# Mutating an antibody against methionine synthase

A helical tyrosine, flanked by glutamates and a lysine, marks this site on the B12-binding N-terminal domain of human methionine synthase. The binder is an antibody Fv. All structures and outcomes here come from computation, not experiment.

Target: QTDEWRNGPVEERLEYALVKGIEKHIIEDTEEARLNQKKYPRPLNIIEGPLMNGMKIVGDLFGAGKMFLPQVIKSARVMKKAVGHLIPFMEKEREETR

Starting design: VH: EVQLVESGGGLVKPGGSLRLSCAASGFTFSQYSMHWVRQTPEKRLEWVATINRDGSKKYFPDSVKGRFTISRDNAKNSLYLQMNSLRAEDTAVYYCARARFPLFSPIGSIMDVWGQGTTVTVSS VL: DIVMTQTPLSLSVTPGQPASISCKSSQRLVDSEGIDELNWYLQKPGQSPQLLIYYAVIRFSGVPDRFSGSGSGTDFTLKISRVEAEDVGVYYCMQGLELPYTFGGGTKVEIK

Predicted structure:
Amino acid sequence: QTDEWRNGPVEERLEYALVKGIEKHIIEDTEEARLNQKKYPRPLNIIEGPLMNGMKIVGDLFGAGKMFLPQVIKSARVMKKAVGHLIPFMEKEREETR
Amino acid sequence: EVQLVESGGGLVKPGGSLRLSCAASGFTFSQYSMHWVRQTPEKRLEWVATINRDGSKKYFPDSVKGRFTISRDNAKNSLYLQMNSLRAEDTAVYYCARARFPLFSPIGSIMDVWGQGTTVTVSS
Amino acid sequence: DIVMTQTPLSLSVTPGQPASISCKSSQRLVDSEGIDELNWYLQKPGQSPQLLIYYAVIRFSGVPDRFSGSGSGTDFTLKISRVEAEDVGVYYCMQGLELPYTFGGGTKVEIK
């Protein structure tokens, strides 16, 4: 069976990966979002947008007792990996605005 | 700037046919499943049809199955509802809605963008 | 088909006071992952429906935090902690567990 979620928009793929704790595609999907400079002109826009949306979903599920700590930890690792990919580009942006 | 705009509603006699259109803009239409939902004069909401991203899967409730057909043209960012053999109980405001990809279920029931609706009246 | 029953049918609320709307399903809405497939929509006067809450408990982006969803199984609740004038309209629950998707009959919220 195909991974149907891979066929959706990058924002929803990022949210899905964060909620499900899937690291496999997180760097390539984060880079896809970064290359859409019309929608995400700054790397921070991706963090404050789709990545934070995914973590908010995790937080809501955890707070309601519908998700438990082991899964939250997996989600946090996926978030860390996505942000880690963006850090070099944020550093370049900072230097260009100096 | 995400928008869905329905058109094609009107007055039609029982047994007649009508084709509704939904024009999408501000998002990548081909990446989303789409729904039609209608609101009766009594203000009840009824799900009417679903089509997946590439149009290969289509779903209907028994009340319209065999009479309604859903289709999409991803090149034109357009969704369609063909309504045949119309009945008085089909009188409603028809909305198109965009489905969010499901996190936990096999079919996306979460409708995060709705159009403004188009009115269909089936009356003698 | 899963029958969705909302109570009350209408609710008249003094501004700033809480409101609570019940939605009951004829069968359990929990999916195989333990998640309740229950959504809440608001239809403001003259507008199309808008998403408020999904999976019973997740507040949709941009929805004020005075809105909260709770419940599980067959019994679900939407709460508005302090009703404002812009919250007037008809609230609908919807089950997304099985086709055909079905909505509750609606709860009209008014300001008195």
């Amino acid at each position: 069976q195909t991974d149907e979620w891979r066929n959706g928009p990058v924002e929803e793929r990022l949210e899905y990966a964060l909620v499900k704790g899937i690291e496999k595609h997180i760097i390539e999907d984060t880079e896809e979002a970064r290359l859409n400079q019309k929608k995400y002109p700054r790397p921070l826009n991706i963090i404050e947008g789709p990545l934070m949306n995914g973590m908010k979903i995790v937080g809501d599920l955890f707070g309601a007792g519908k998700m438990f700590l082991p899964q939250v930890i997996k989600s946090a690792r996926v978030m860390k990996k996505a942000v880690g990919h963006l850090i070099p580009f944020m550093e370049k942006e900072r230097e260009e605005t100096r | 700037e995400v928008q869905l705009v329905e058109s094609g509603g009107g007055l039609v006699k029982p047994g007649g046919s009508l084709r509704l259109s939904c024009a999408a803009s501000g998002f990548t239409f081909s990446q989303y499943s789409m729904h039609w939902v209608r609101q009766t004069p009594e203000k009840r909401l009824e799900w009417v049809a679903t089509i997946n991203r590439d149009g290969s899967k289509k779903y209907f409730p028994d009340s319209v199955k065999g009479r309604f057909t859903i289709s999409r043209d991803n090149a034109k960012n357009s969704l369609y509802l063909q309504m045949n053999s119309l009945r008085a109980e089909d009188t409603a405001v028809y909305y198109c809605a965009r489905a969010r990809f499901p996190l936990f279920s096999p079919i996306g029931s979460i409708m995060d963008v709705w159009g403004q609706g188009t009115t269909v009246t089936v009356s003698s | 088909d899963i029958v969705m029953t909302q109570t009350p049918l209408s609710l008249s609320v003094t501004p700033g006071q809480p409101a609570s709307i019940s939605c009951k399903s004829s069968q359990r809405l929990v999916d195989s992952e333990g998640i309740d497939e229950l959504n809440w929509y608001l239809q403001k006067p003259g507008q199309s429906p808008q998403l408020l809450i999904y999976y019973a408990v997740i507040r949709f982006s941009g929805v004020p935090d005075r809105f909260s969803g709770s419940g599980s199984g067959t019994d679900f609740t939407l709460k508005i902690s302090r009703v404002e004038a812009e919250d007037v309209g008809v609230y609908y629950c919807m089950q997304g567990l099985e086709l055909p998707y079905t909505f509750g009959g609606g709860t009209k919220v008014e300001i008195k």

Antibody residues carry H: (heavy) or L: (light) and are numbered sequentially along each chain; unprefixed residues are the target's.

In the starting design, our first lead, H:Phe101 and H:Leu103 of CDR-H3 rest against that tyrosine, Tyr16. Around them, salt bridges join H:Arg53 to Glu4, H:Arg100 to Glu15, L:Glu33 to Lys20 and L:Asp36 to Lys66. Each variant is made from the current lead and compared with it.

## Variant 1: H:Leu103Tyr, L:Ile35Trp

Do these mutations make the antibody stick better?

Result: No, predicted binding is probably worse, so the lead stays.

H:Tyr103 hydrogen-bonds to Glu15 but gives up Val19, while L:Trp35 in CDR-L1 fills out a marginal contact with Leu61 and Lys66. Meanwhile H:Phe101 loses Tyr16 and H:Phe104 loses Leu61, so the added bulk may disturb neighboring packing.

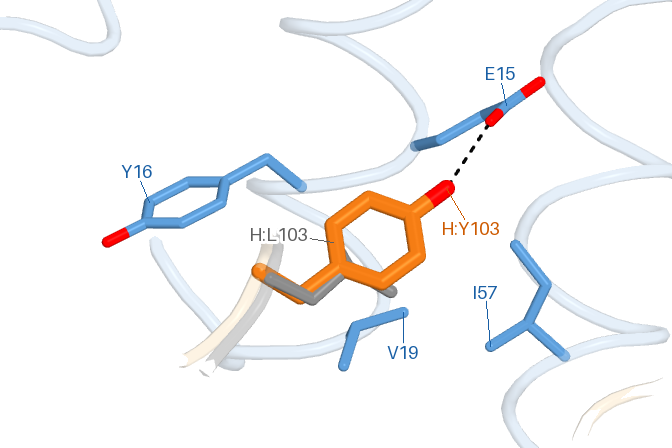
H:Leu103Tyr, with the old side chain gray, the new one orange, and target Glu15, Tyr16, Val19 and Ile57 blue. Only one of the repeated predictions is pictured each time, with dashes for its possible hydrogen bonds; some don't hold up in repeat predictions, and the text doesn't count them.

## Variant 2: H:Gln31Phe, H:Tyr32Arg, H:Phe104Trp

Does this variant bind more or less avidly?

Result: Far less avidly, by prediction, and it is dropped.

The original CDR-H1 pair covers the Gly8–Pro9 loop, and H:Phe104 lies against Lys20 and Leu61. The variant cannot be placed reliably, so contacts cannot explain the loss.

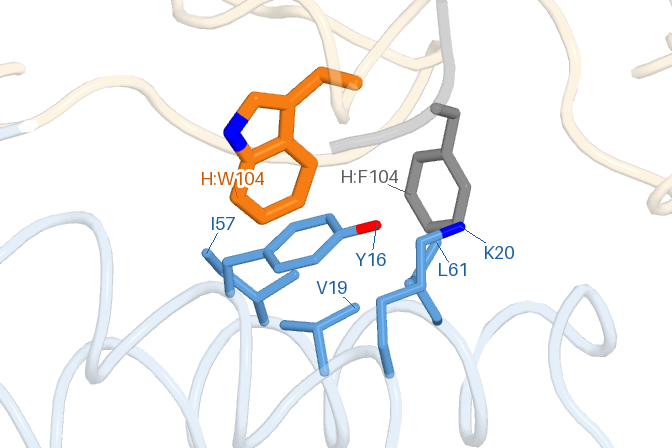
H:Phe104Trp beside target Tyr16, Val19, Lys20, Ile57 and Leu61.

## Variant 3: H:Phe101Leu

Is this variant worth synthesizing for tighter binding?

Result: Likely yes. Predicted binding improves, and it becomes the current lead.

Leucine keeps the ring's contacts with Trp5 and Tyr16 and the backbone hydrogen bond to Glu12, but packs against Glu12 instead of Glu4. H:Tyr32 also gains a hydrogen bond to Glu12. The smaller hydrophobic side chain seems to fit this helical surface better.

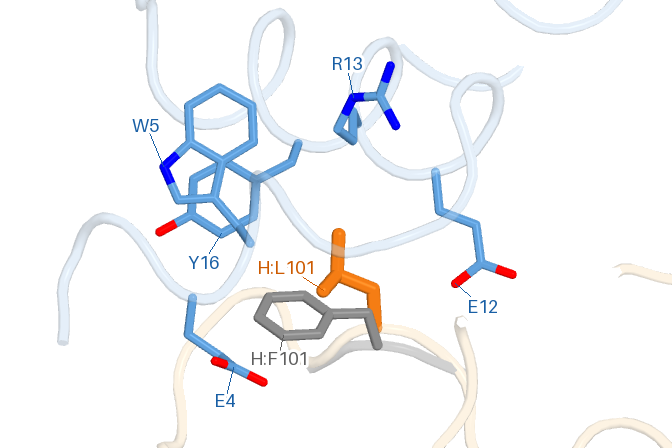
H:Phe101Leu among target Glu4, Trp5, Glu12, Arg13 and Tyr16.

## Variant 4: H:Leu101Ile, L:Glu33Asp, L:Tyr101Arg

Do these mutations strengthen, weaken or preserve binding?

Result: They weaken it slightly, by this prediction, and are not kept.

Isoleucine, branched nearer the backbone, trades Tyr16 for Gly8 and Pro9. The shorter L:Asp33 loses the Lys20 salt bridge. Either loss could matter; L:101 in CDR-L3 makes no lasting contact before or after.

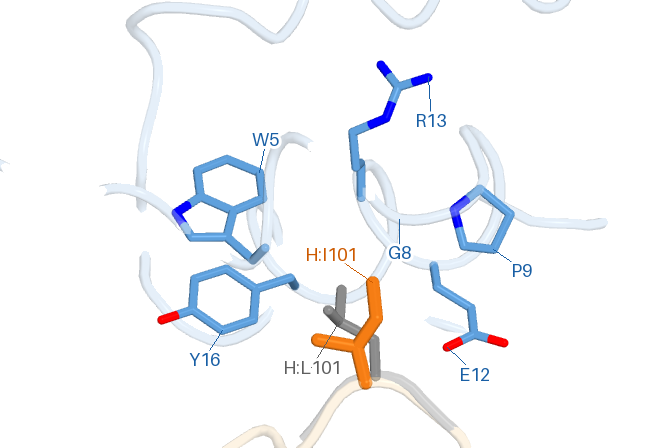
H:Leu101Ile with target Trp5, Gly8, Pro9, Glu12 and Tyr16.

## Variant 5: H:Leu103Phe

Is this variant an improvement?

Result: No, modelled binding is about the same, and leucine stays.

The ring retains Tyr16 and Ile57 and adds Glu15 and Val19, but neighboring H:Phe104 leaves Lys20 and Leu61. Gains and losses may cancel.

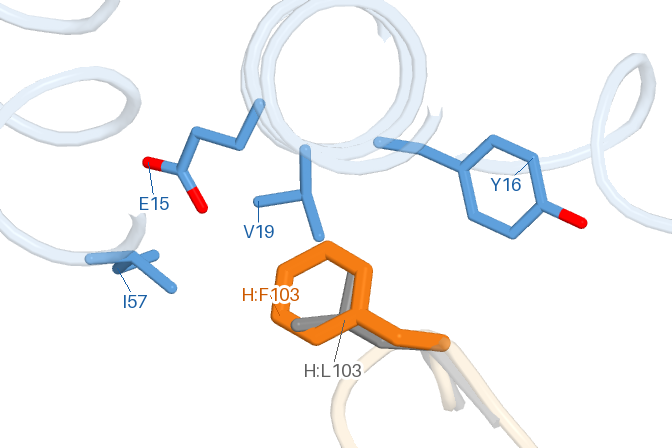
H:Leu103Phe against target Glu15, Tyr16, Val19 and Ile57.

## Variant 6: H:Arg53His, H:Leu103Phe, L:Val57Ser

Does this combination hurt binding?

Result: Yes, it hurts predicted binding and is set aside.

In CDR-H2, histidine swaps the Glu4 salt bridge for a hydrogen bond to Asn7, although H:Lys57 picks up Glu4. In CDR-L2, the small, polar serine only grazes Ala64, where valine packs. H:Phe103 sits as it does alone, where it is neutral, which casts suspicion on the other mutations.

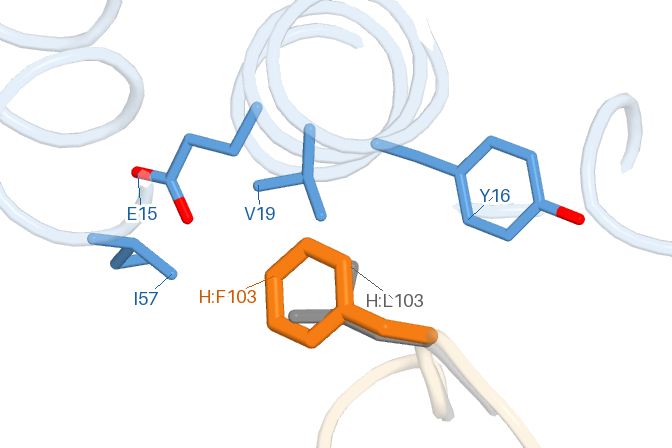
H:Leu103Phe in this combination, with target Glu15, Tyr16, Val19 and Ile57.

## Variant 7: H:Gln31His, H:Leu101Phe, L:Asp36Asn

Would the antibody hold on better with these mutations?

Result: No, computed binding is far worse, and the lead stands.

The mutations alter the contact with Gly8 and Pro9, undo the favorable leucine and remove the charge paired with Lys66. No trustworthy arrangement emerges, so their shares of the loss are unknown.

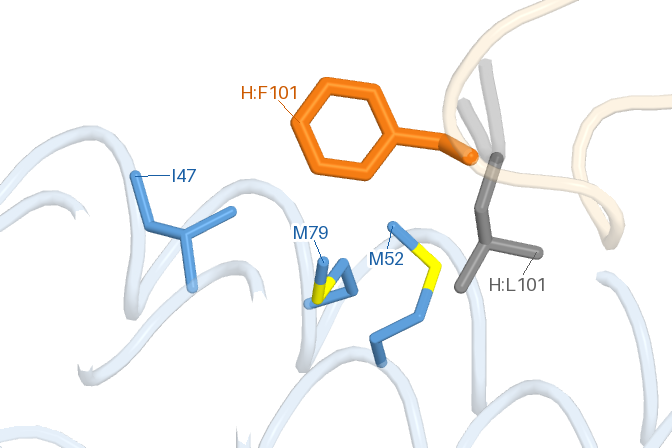
H:Leu101Phe, with the old binder overlaid on the new pose, near target Ile47, Met52 and Met79.

## Variant 8: H:Arg53His, H:Leu103Val, L:Val57His

Is binding more or less avid after these changes?

Result: Much less avid in the model, so none is kept.

H:His53 hydrogen-bonds to Glu4 and Asn7 in place of the salt bridge, and L:His57 keeps Ala64 while adding Asp60. The shorter H:Val103 no longer reaches Ile57, which L:Ile58 also loses. Uncovering that hydrophobic residue may contribute.

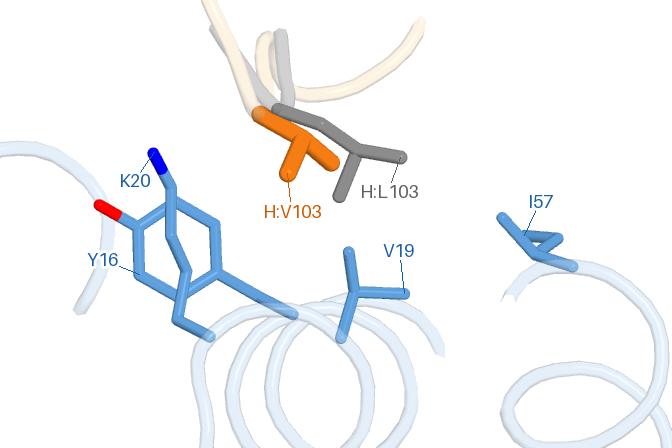
H:Leu103Val with target Tyr16, Val19, Lys20 and Ile57.

## Variant 9: H:Arg53Asn, H:Pro102Gly, L:Asp36Asn

If the goal is tighter binding, is this one worth making?

Result: No, it is expected to bind far worse and is dropped.

The neutral asparagines give up salt bridges to Glu4 and Lys66. H:Lys57 takes over Glu4, but Lys66 finds no new partner, a plausible cost. H:102 in CDR-H3 only brushes Tyr16 either way.

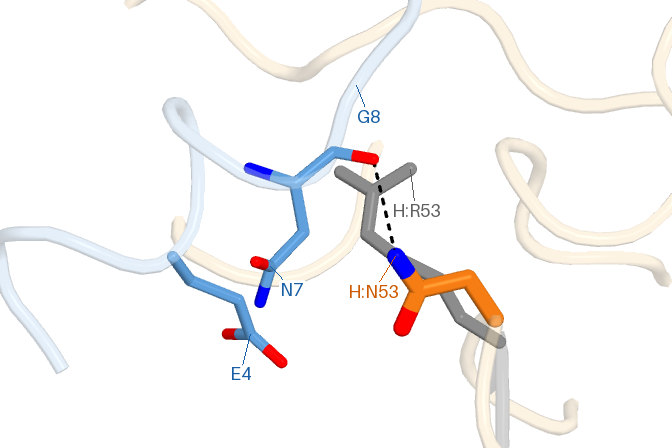
H:Arg53Asn near target Glu4, Asn7 and Gly8.

## Variant 10: H:Arg53Tyr

Is binding strengthened, weakened or preserved?

Result: Roughly preserved, by this prediction. Arginine stays.

Tyrosine still lies against Asn7 and now hydrogen-bonds to it, while H:Lys57 again pairs with Glu4. The arginine's salt bridge thus appears replaceable, and its loss alone is a weak explanation for the earlier declines.

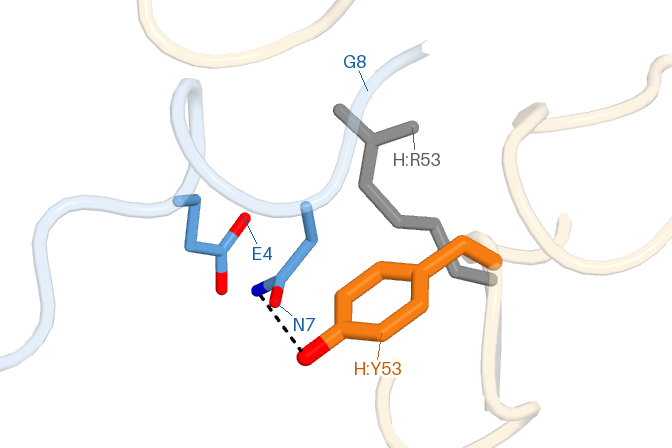
H:Arg53Tyr near target Glu4, Asn7 and Gly8.

## Variant 11: H:Phe104Tyr, L:Ser61Gln

Does this pair improve on the current lead?

Result: No, predicted binding is essentially level, and the lead stays.

The longer L:Gln61 in CDR-L2 reaches Asn53 with a hydrogen bond, while the more polar H:Tyr104 keeps Lys20 but loses Leu61. These effects may offset each other.

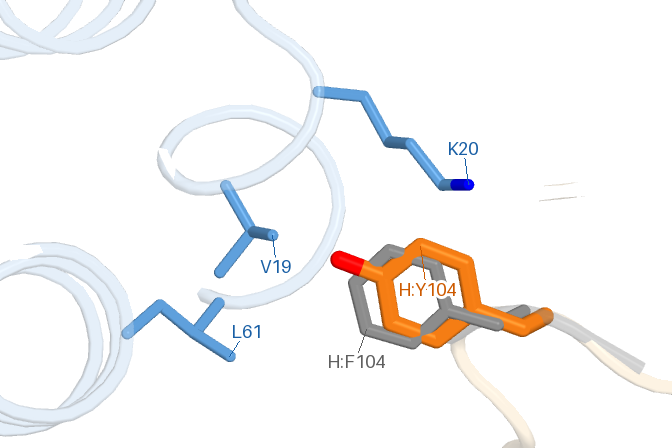
H:Phe104Tyr beside target Val19, Lys20 and Leu61.

## Variant 12: H:Tyr32Asn, L:Ala56Trp, L:Arg59His

Do these mutations harm binding?

Result: Yes, predicted binding falls sharply, and they are discarded.

In the lead, H:Tyr32 meets Pro9 and Glu12, L:Arg59 makes backbone hydrogen bonds to Lys56 and Asp60, and L:Ala56 has no stable contact. Tryptophan might crowd CDR-L2, but without a dependable structure this is a guess.

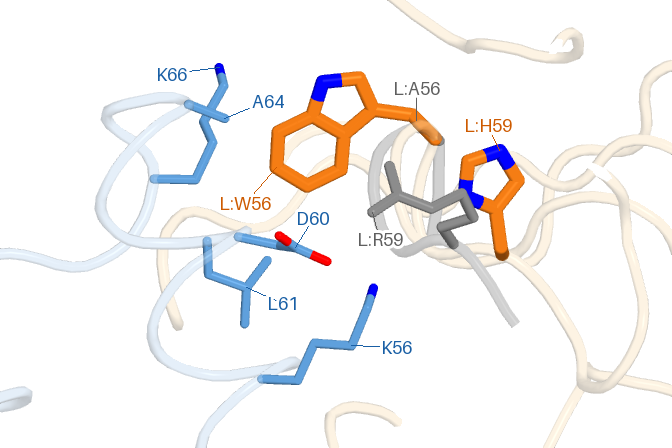
L:Ala56Trp and L:Arg59His with target Lys56, Asp60, Leu61, Ala64 and Lys66.

## Variant 13: H:Pro102Gly, H:Gly108Asp

Does this pair make the antibody stick better?

Result: Yes, computed binding improves, and this becomes the current lead.

H:102 still only skims Tyr16, and H:108 has no persistent contact either way. Elsewhere, H:Leu103 gains Val19 and L:Ile35 gains Leu61 and Lys66, while H:Tyr32 loses its Glu12 hydrogen bond and H:Phe104 leaves Lys20. Altered CDR-H3 flexibility may let the interface settle, though neither mutation can be credited alone.

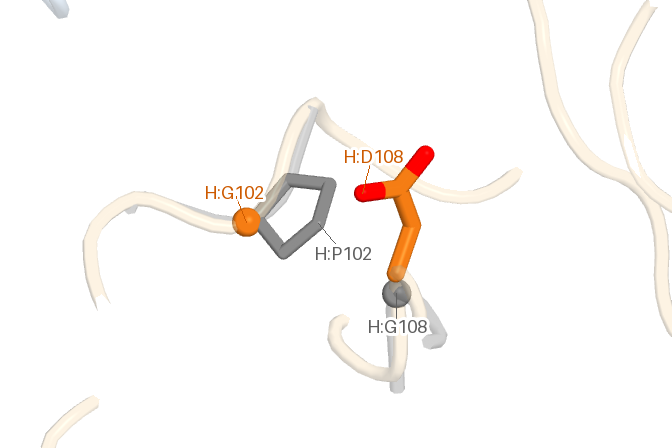
H:Pro102Gly and H:Gly108Asp, with no target residue close enough to draw.

## Variant 14: H:Ser33Thr, H:Asp112Asn, L:Tyr101Phe

Does the antibody now bind more or less avidly?

Result: More avidly, the model suggests. This variant becomes the current lead.

H:Asp112 in CDR-H3 sits near the likewise negative Glu12, and asparagine removes that repulsion with little change in size. This is a plausible cause, but it is not isolated. The other mutated positions make no lasting target contact before or after.

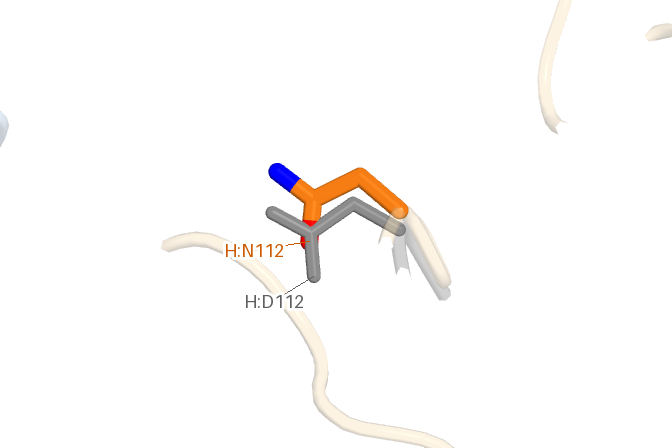
H:Asp112Asn, with no target residue close enough to draw.

## Variant 15: H:Leu101Phe, H:Asn112Asp, L:Phe101Tyr

Is this variant worth synthesizing for tighter binding?

Result: No, it is predicted to bind far worse, so the lead stands.

The negative charge returns beside Glu12, H:Phe101 packs against Glu4 instead of Glu12, and H:Leu103 loses Val19. L:101 remains off the interface. The decline fits variants 3 and 14, although the reversions' effects cannot be separated.

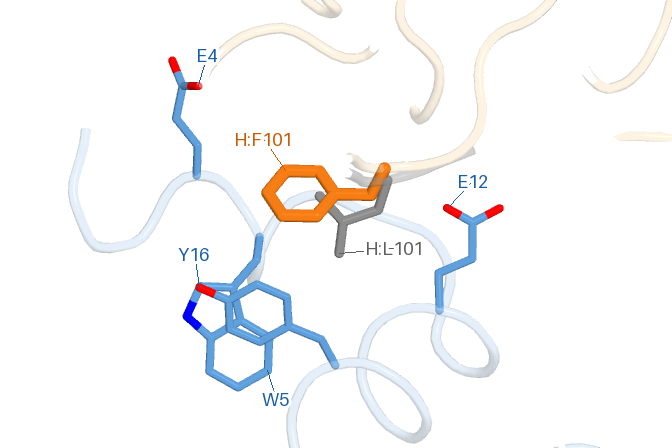
H:Leu101Phe among target Glu4, Trp5, Glu12 and Tyr16.

## Variant 16: H:Leu103Ser

Does this mutation hurt binding?

Result: Yes, severely, by prediction. Leucine stays.

Leucine spans Tyr16, Val19 and Ile57, whereas the serine variant finds no convincing placement. A small polar side chain presumably cannot cover this hydrophobic patch.

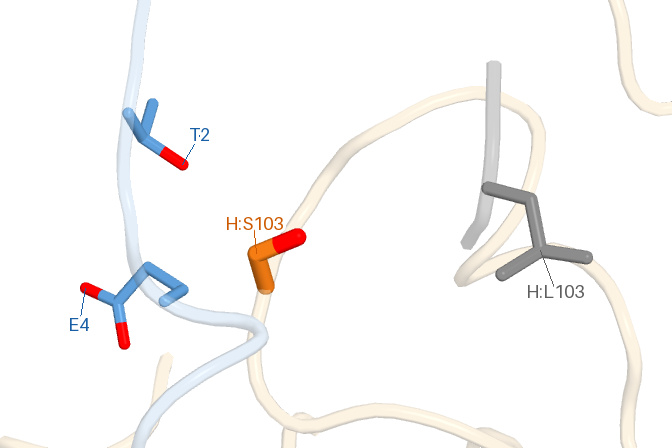
H:Leu103Ser, with the old binder overlaid on the new pose, near target Thr2 and Glu4.

## What this target wants

The best design is variant 14, predicted to bind far better than the start. It carries H:Ser33Thr, H:Phe101Leu, H:Pro102Gly, H:Gly108Asp, H:Asp112Asn and L:Tyr101Phe.

Final design: VH: EVQLVESGGGLVKPGGSLRLSCAASGFTFSQYTMHWVRQTPEKRLEWVATINRDGSKKYFPDSVKGRFTISRDNAKNSLYLQMNSLRAEDTAVYYCARARLGLFSPIDSIMNVWGQGTTVTVSS VL: DIVMTQTPLSLSVTPGQPASISCKSSQRLVDSEGIDELNWYLQKPGQSPQLLIYYAVIRFSGVPDRFSGSGSGTDFTLKISRVEAEDVGVYYCMQGLELPFTFGGGTKVEIK

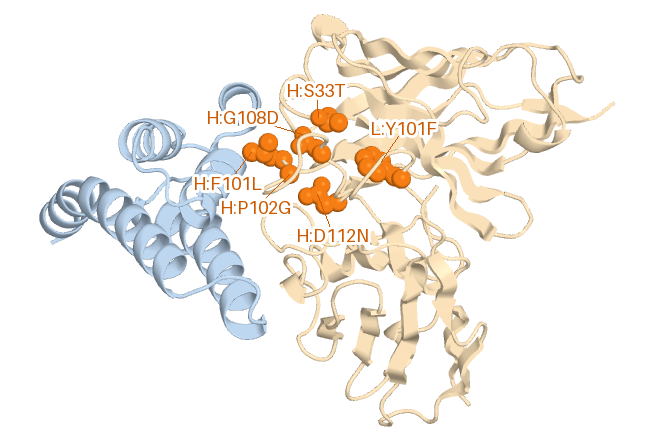
The final complex, with the target pale blue, the binder pale orange and side chains that differ from the start as orange spheres.

The predictions favor a hydrophobic center built on CDR-H3. At H:101, leucine suits Trp5, Glu12 and Tyr16 better than phenylalanine does. H:103 needs enough nonpolar reach to span Tyr16, Val19 and Ile57, as leucine or phenylalanine provides. H:Phe104, L:Val57 and L:Ile58 extend this cover over Leu61 and Ala64.

At the rim, the favored design keeps acids at L:33 and L:36 facing Lys20 and Lys66, and arginine at H:100 facing Glu15; H:53 accepts arginine or tyrosine. Neutral H:Asn112, and H:Gly102 with H:Asp108, are supported only in combinations.

Above all, the predictions argue against a small polar residue at H:103. More tentatively, they discourage placing an acid beside Glu12, leaving the target's Lys20 or Lys66 unpaired, and adding bulk that displaces neighboring contacts.